# Changing a nanobody against tRNA 2-thiouridine synthesizing protein B

The target is tRNA 2-thiouridine synthesizing protein B from Thalassotalea.

Target sequence: MTTLHLIRDSVLINNTITLALTNLAPDDVIVLLDDGCYNVNQDFIKEIQIKVPYTQCFAIEPHMRARSLPTTNLNLISYSDLLDLLFNHNNVITWQ

Starting nanobody, numbered sequentially along the chain: QVQLVESGGGLVQAGGSLRLSCAASGFTSRWYILYWYRQAPGKEREWVAAINSLTDFTEYADSVKGRFTISRDNAKNTVYLQMNSLKPEDTAVYYCYVIQNNVYWGQGTQVTVSA

In silico complex, binder last:
């Protein structure tokens, strides 16, 4: 069974977000949303991508746009896509 | 129950092409991530290509970049691996691997590239 990890805060503001790294299994899925989107420019995202492939890492497009974050070559998804992920995971962990 | 069936393997000369198919059934959602893995005799299984069904974002291992193309057909629940400019070192059993609510492996299809 795979786990969906919702990263809702920046590691720069809340260092406990880094605990997601120790709880991340190779087949798990990551979604950056809210202020978690700021992690795209931090070492945290690189450490995640050592553990899981880039294609398993998502960011919510409206939240990235609202923060004017650089999104080229990112795995951007809509709110509808997020709902599909949520409805298809029995294990969801929110990091905030 | 999710089932994955690979096809399209065979014997081909170096420089040739093959297209592999992974036909999926039993999905509970339109979301999945599909990987093609390969395993050569005496080697560990290695990832070669990936596609995300939500974004169509693709990723490739360095060893196949520019030669292999992963794609999908929305209507058929089928993912393809187009393999061009094949080399003897591409010889392996190719597996599709799917992440959805759980993980699923296909049975594999043999690709043999002769010099």
């Amino acid at each position: 069974m795979t786990t969906l990890h919702l990263i809702r805060d920046s590691v720069l503001i809340n260092n406990t977000i880094t605990l997601a790294l120790t709880n991340l299994a190779p087949d798990d899925v990551i979604v950056l949303l809210d202020d978690g989107c700021y992690n795209v420019n931090q070492d945290f995202i690189k450490e995640i991508q050592i553990k899981v492939p880039y294609t398993q890492c998502f960011a919510i497009e409206p939240h990235m746009r609202a923060r004017s974050l650089p999104t080229t070559n990112l795995n951007l998804i809509s709110y509808s896509d997020l709902l599909d992920l949520l409805f298809n995971h029995n294990n969801v962990i929110t990091w905030q | 129950q999710v089932q994955l069936v690979e096809s399209g393997g065979g014997l081909v000369q170096a420089g040739g092409s093959l297209r592999l198919s992974c036909a999926a059934s039993g999905f509970t959602s339109r979301w999945y991530i599909l990987y093609w893995y390969r395993q050569a005799p005496g080697k560990e299984r290695e990832w070669v290509a990936a596609i995300n069904s939500l974004t169509d974002f693709t990723e490739y291992a360095d060893s196949v970049k520019g030669r292999f193309t992963i794609s999908r057909d929305n209507a058929k629940n089928t993912v393809y691996l187009q393999m061009n400019s094949l080399k003897p070192e591409d010889t392996a059993v190719y597996y599709c691997y799917v992440i959805q609510n759980n993980v699923y492996w296909g049975q594999g299809t043999q690709v043999t590239v002769s010099a």

All structures and binding changes here are a computational model's predictions, not observations.

## Binder position 52 and CDR3

The first design combines N52Q in the binder's CDR2 with I99N in CDR3, and it ranks far lower than the start. N52 hydrogen-bonds to the backbone of target T55 and touches target F58, while I99 rests against target D27 and Q56. The variant has no reliable placement, so its contacts are unknown. Glutamine may overreach the backbone bond, or asparagine may supply too little nonpolar surface.

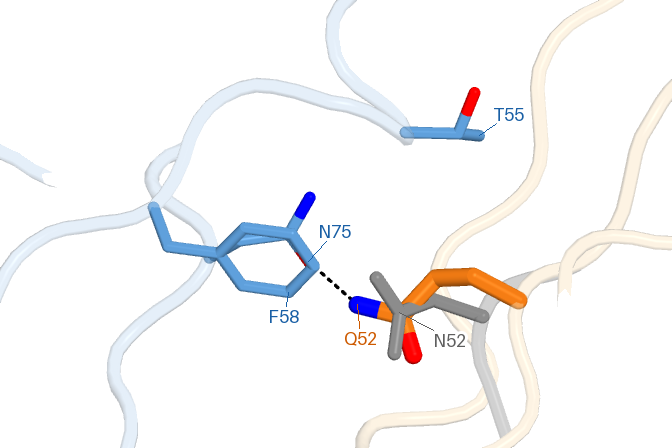
N52Q beside target T55, F58 and N75, with the old side chain gray, the new one orange and target residues blue. Dashes in these pictures mark polar contacts in a single prediction; only those that persist from model to model count as bonds in the text.

Again from the start, N52F with N102L is predicted to strengthen binding. F52 gives up the backbone bond but lies against target F58 and I77. In CDR3, L102 trades a bond to the backbone of target M1 for packing against that residue. Added nonpolar contact may outweigh the lost bonds, though neither change is tested alone. This becomes the best design so far.

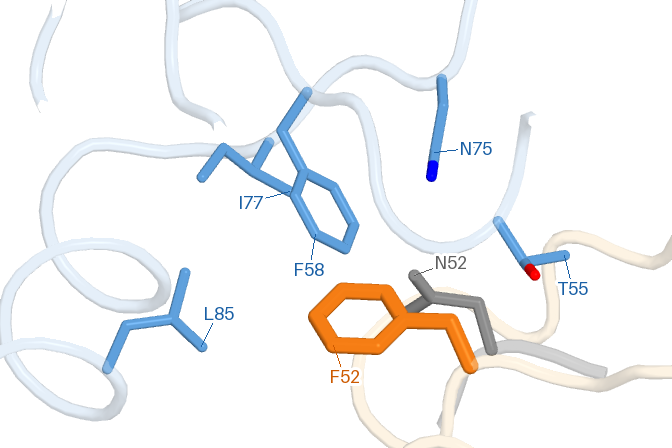
N52F near target T55, F58 and I77.

With F52N and Q100K, predicted affinity decreases sharply, and the model finds no convincing pose. The reversal removes the ring that meets target F58 and I77. The lysine adds positive charge in CDR3, where the backbone of Q100 bonds to target T2. Either could be responsible, and both are dropped.

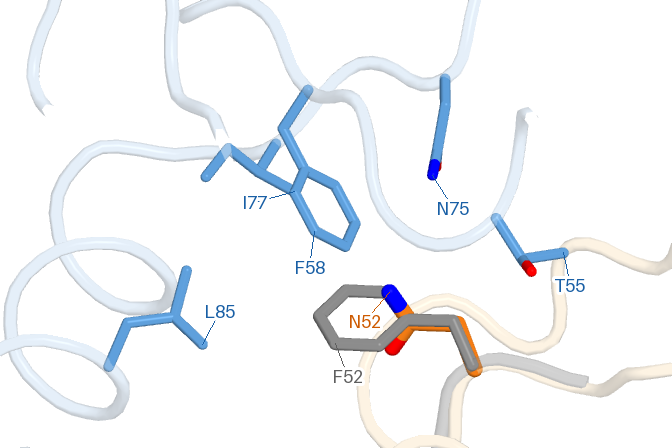
F52N, overlaid on the earlier pose, near target T55, F58 and I77.

Pairing F52W with N101H also ranks far lower than the best design so far, with no dependable pose. Tryptophan may be too bulky beside target F58 and I77. Histidine, meanwhile, could disturb the way binder N101 bonds to target T2 and the backbone of N90.

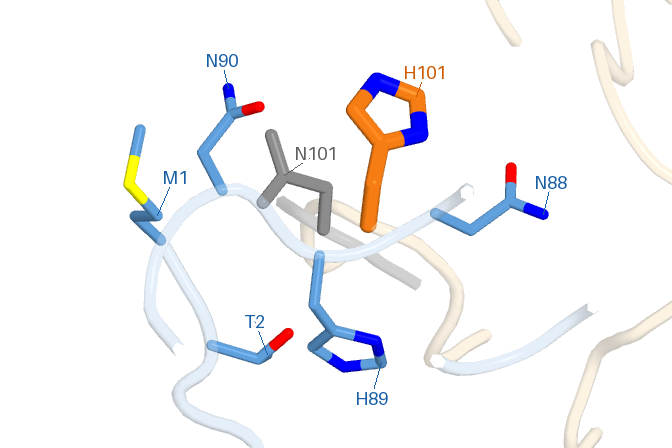
N101H near target T2, N88 and N90.

## The target's 53–58 segment and N-terminus

Y35D, Q100N and L102F together are predicted to weaken binding greatly. Binder Y35, in CDR1, touches target P53 and hydrogen-bonds to T55 and Q56, which a short aspartate probably cannot reach. The other changes alter residues facing target T2 and M1. With the variant's placement uncertain, the loss cannot be assigned to one change.

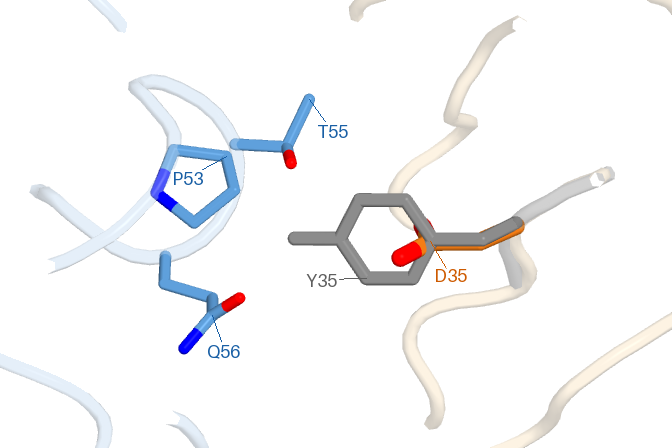
Y35D, overlaid on the earlier pose, near target P53, T55 and Q56.

A design carrying I33S and L54F is much less likely to bind, by the model, and lacks a credible pose. In CDR1, I33 fits against target T55, Q56 and F58, and serine would remove most of that packing surface. In CDR2, phenylalanine might crowd the spot where L54 meets target D81.

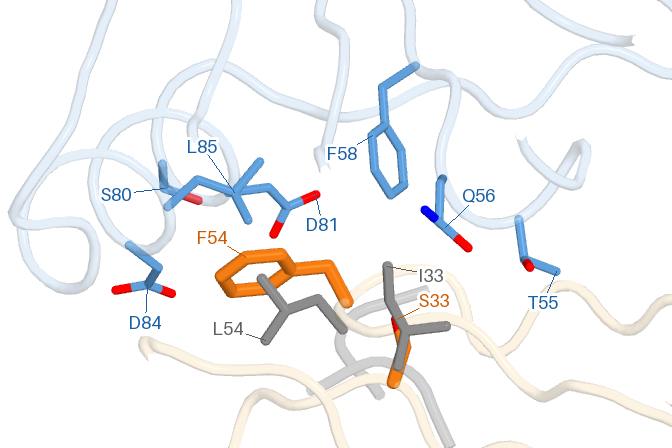
I33S and L54F, overlaid on the earlier pose, near target T55, Q56, F58 and D81.

L54F with F57K ranks far lower too, again without a trustworthy placement. Lysine replaces a CDR2 ring that lies against target Y54, T55 and N75. Sharing L54F with the previous design casts suspicion on that change but does not isolate it.

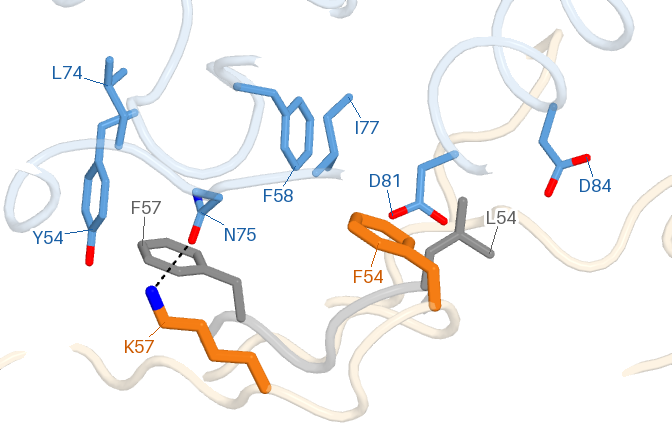
F57K and L54F near target Y54, N75 and D81.

Q100K alone is predicted to diminish binding greatly, leaving no reliable pose. Binder Q100 bonds to target T2 through its backbone, which lysine retains, so the contacts do not explain the result. Still, this change could by itself account for the earlier loss alongside F52N.

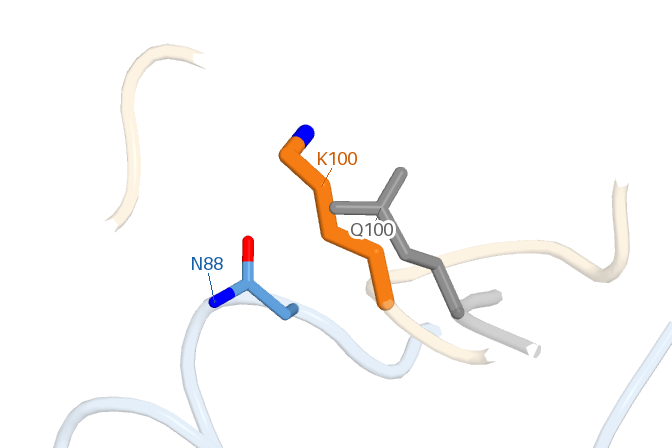
Q100K beside target N88.

## CDR1, CDR2 and the target's 80–88 helix

Next come S29T, W31F and F52N, and predicted affinity increases. Binder T29 keeps serine's hydrogen bond to target N88. F31 retains tryptophan's contacts with target L85, N88 and H89 and also reaches V29 and F58. N52 recovers its bond to the backbone of target T55, and binder R30 regains a salt bridge to target D81 that was lost in the F52 design.

The smaller ring may seat CDR1 better, but the credit belongs to the set. All three changes join L102 in the best design so far.

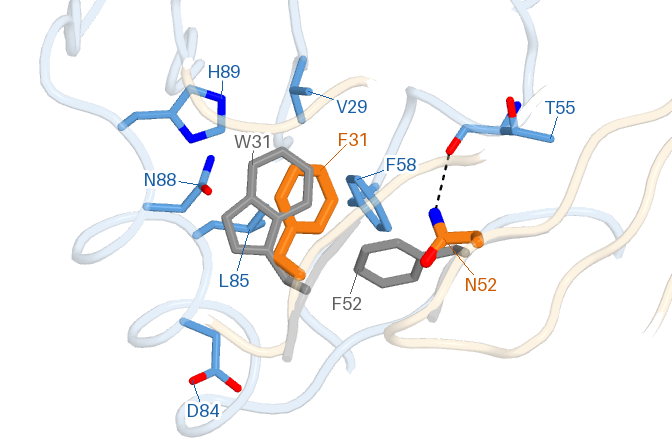
W31F and F52N near target V29, T55, F58, L85 and H89.

On its own, F57Q is predicted to boost binding and is carried forward. Glutamine still lies against target Y54 and N75, although it loses contact with T55. Nearby, binder L54 reaches target I77 and binder E59 meets target Y54, while N52's backbone bond drops out. A flexible, neutral amide may suit this fairly polar patch and let its neighbors settle.

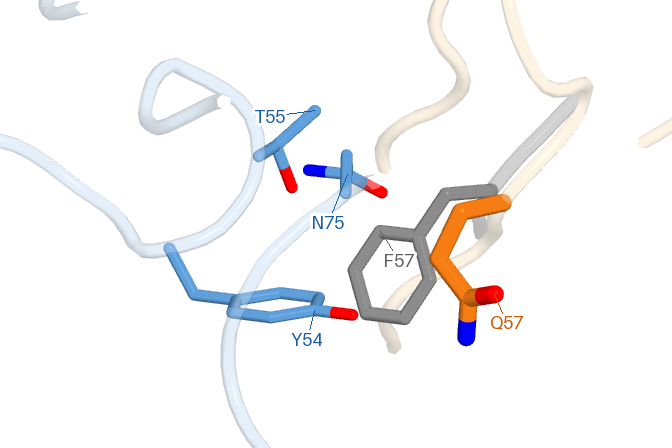
F57Q near target Y54, T55 and N75.

The combination of R30E and I99K ranks far lower, and the model cannot place it with confidence. Binder R30 forms salt bridges with target D81 and D84, so glutamate would probably turn attraction into repulsion. Lysine at 99 could in principle pair with target D27, but it sacrifices isoleucine's compact shape.

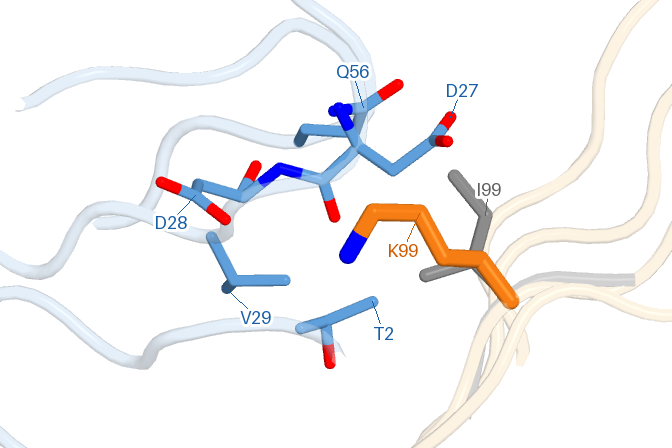
I99K, overlaid on the earlier pose, near target T2, D27 and Q56.

R30K with Q57R is predicted to weaken binding severely, and no convincing pose emerges. Lysine keeps the positive charge but lacks arginine's broad, forked tip, which may matter for spanning target D81 and D84. Alternatively, a long, charged residue at 57 may fit poorly beside target Y54 and N75.

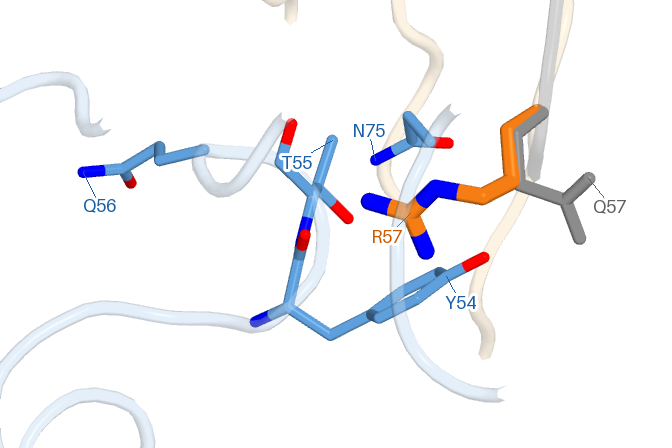
Q57R, overlaid on the earlier pose, near target Y54, T55 and N75.

## CDR3 and the surrounding contacts

After Q100I and N101H, predicted affinity decreases steeply. The binder adopts a different pose, in which both residues bond through their backbones to target T94 instead of T2. The contacts of binder N101 with target N88 and N90 disappear as well. This suggests that the original stretch helps position the binder, although neither change is isolated.

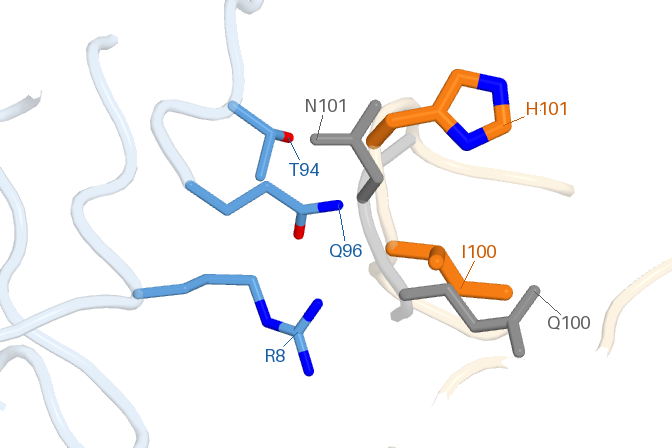
N101H and Q100I near target R8, T94 and Q96, with the old binder overlaid on the new pose.

F31W plus T55A gives a binder that is much less likely to bind, by the model, with no dependable placement. The larger ring returns beside target L85, N88 and H89, and alanine removes the hydroxyl that bonds binder T55 to target N75. Earlier designs dock with W31, so the missing hydroxyl may contribute.

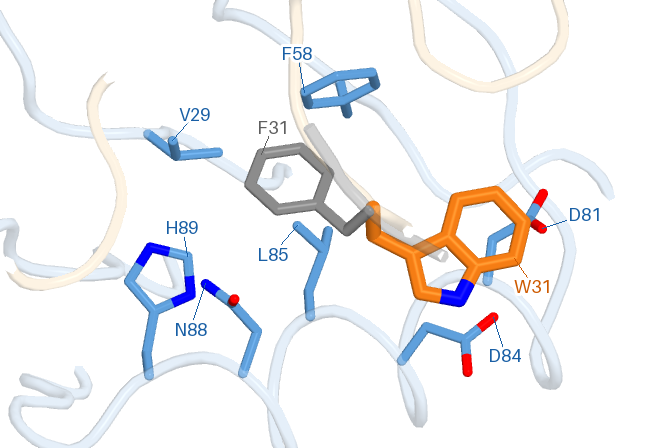
F31W, overlaid on the earlier pose, near target L85, N88 and H89.

Together, R30S, Q57F and I99L rank far lower. The pose shifts, and neither S30 nor F57 holds a lasting contact with the target. L99 only grazes target V29, where isoleucine met D27 and Q56. Losing the salt bridges to target D81 and D84 plausibly helps unseat the binder.

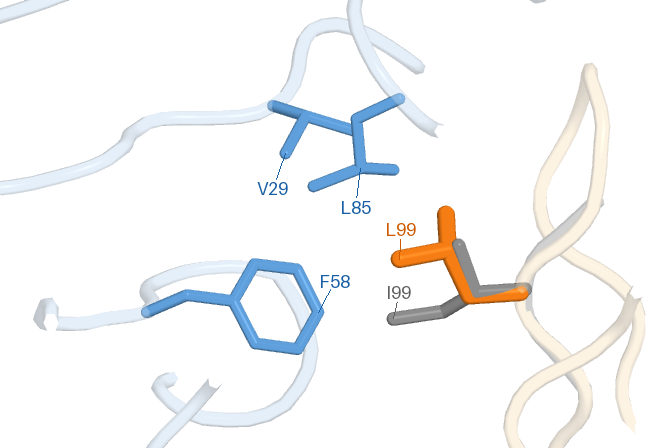
I99L near target V29, F58 and L85, with the old binder overlaid on the new pose.

T29S with I99L is predicted to diminish binding greatly, despite the conservative chemistry. Binder S29 still touches target N88 but loses threonine's hydrogen bond to it and its contact with F87. L99 meets target T2, D27 and Q56, while binder Y97 stops packing against D27. Both original residues branch close to the backbone, which may help hold their loops in shape.

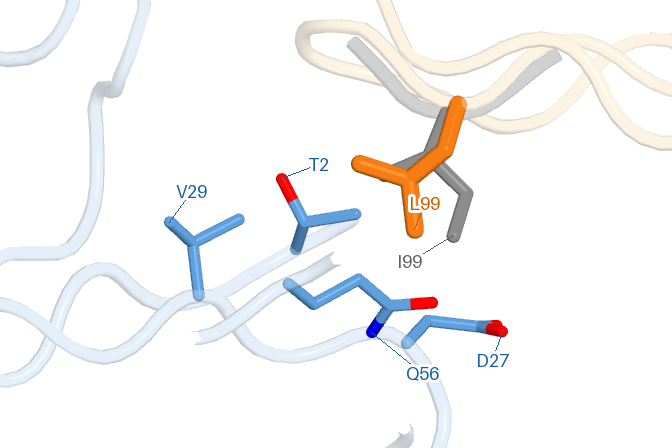
I99L near target T2, D27 and Q56.

## The target's N-terminus, D27 and T55

Q100K with L102D is predicted to strengthen binding and becomes the best design so far. The backbone of binder K100 bonds to target N88 as well as T2. D102 keeps contact with target M1 and adds a hydrogen bond to its backbone. In CDR1, the backbones of R30 and F31 gain bonds to target D84.

Q100K alone ranked far lower earlier, so its effect appears to depend on context. The aspartate may balance its charge, but the intervening CDR1 and CDR2 changes could also matter.

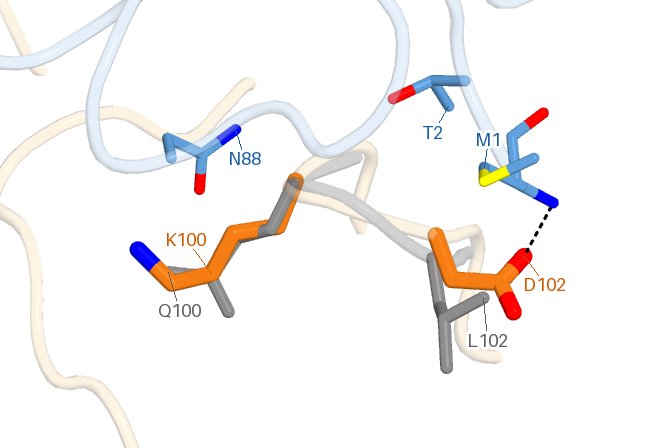
Q100K and L102D near target M1, T2 and N88.

With T29H, Y97K and V103Y, the design ranks far lower. Binder H29 loses the hydrogen bond to target N88 and the contact with F87, and CDR1's backbone bonds to target D84 vanish. K97 replaces tyrosine's hydrogen bond and packing at target D27 with a salt bridge, while Y103 touches D27 as valine did. The new charge pair apparently cannot offset the losses.

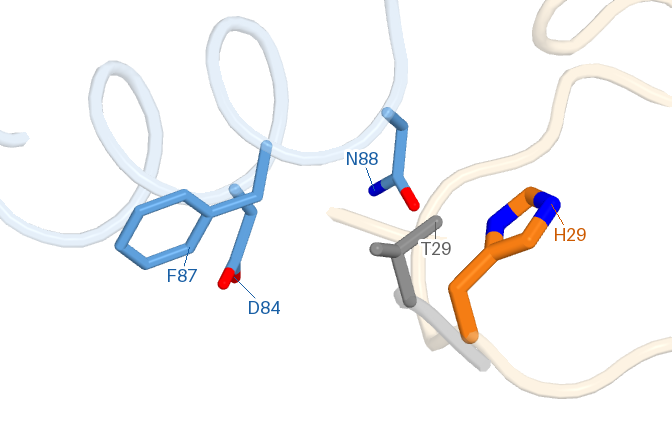
T29H near target D84, F87 and N88.

A50D and N52Y together make binding much less likely, by the model, and yield no credible pose. Binder A50 only brushes target T55, and aspartate might bury an unpaired charge there. Tyrosine removes N52's side-chain bond to that residue's backbone. Since phenylalanine at 52 was accommodated earlier, a ring alone is not a sufficient explanation.

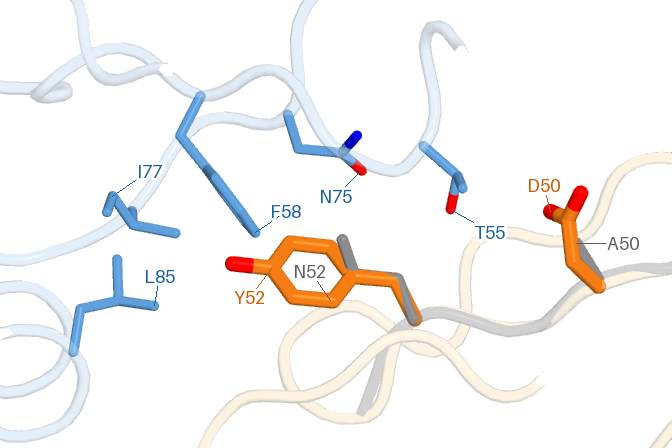
N52Y and A50D, overlaid on the earlier pose, near target T55, F58 and I77.

## What this target wants from a binder

The best design overall carries S29T, W31F, F57Q, Q100K and N102D. It ranks far higher than the start, and the model is confident in its interface.

Its sequence: QVQLVESGGGLVQAGGSLRLSCAASGFTTRFYILYWYRQAPGKEREWVAAINSLTDQTEYADSVKGRFTISRDNAKNTVYLQMNSLKPEDTAVYYCYVIKNDVYWGQGTQVTVSA

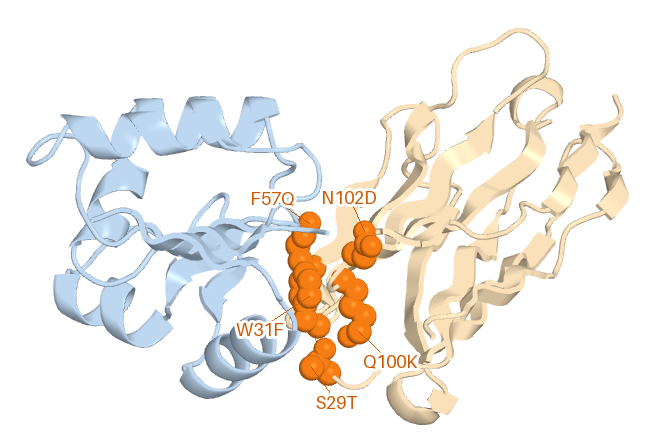
The whole final complex, with the target pale blue, the binder pale orange and side chains that differ from the start as orange spheres.

In CDR1, the predictions favor threonine at 29 beside target F87 and N88, arginine at 30 for target D81 and D84, and phenylalanine at 31 against target V29, F58, L85 and H89. Binder I33 supplies packing at target T55, and Y35 a hydrogen bond to target Q56.

In CDR2, they favor leucine at 54 among neutral polar residues: N52 for the backbone of target T55, binder T55 for target N75, and Q57 beside target Y54. The glutamine is the only improvement isolated as a single change.

In CDR3, they favor Y97, I99 and V103 around target D27, with K100, N101 and D102 bonding to the target's N-terminus, largely through backbone atoms. Lysine at 100 is supported only in this setting, alongside D102.

The predictions argue against replacing binder R30, I99 or N101, putting phenylalanine at 54, or placing positive charge at 57. These cautions all come from combined changes, so none is established individually.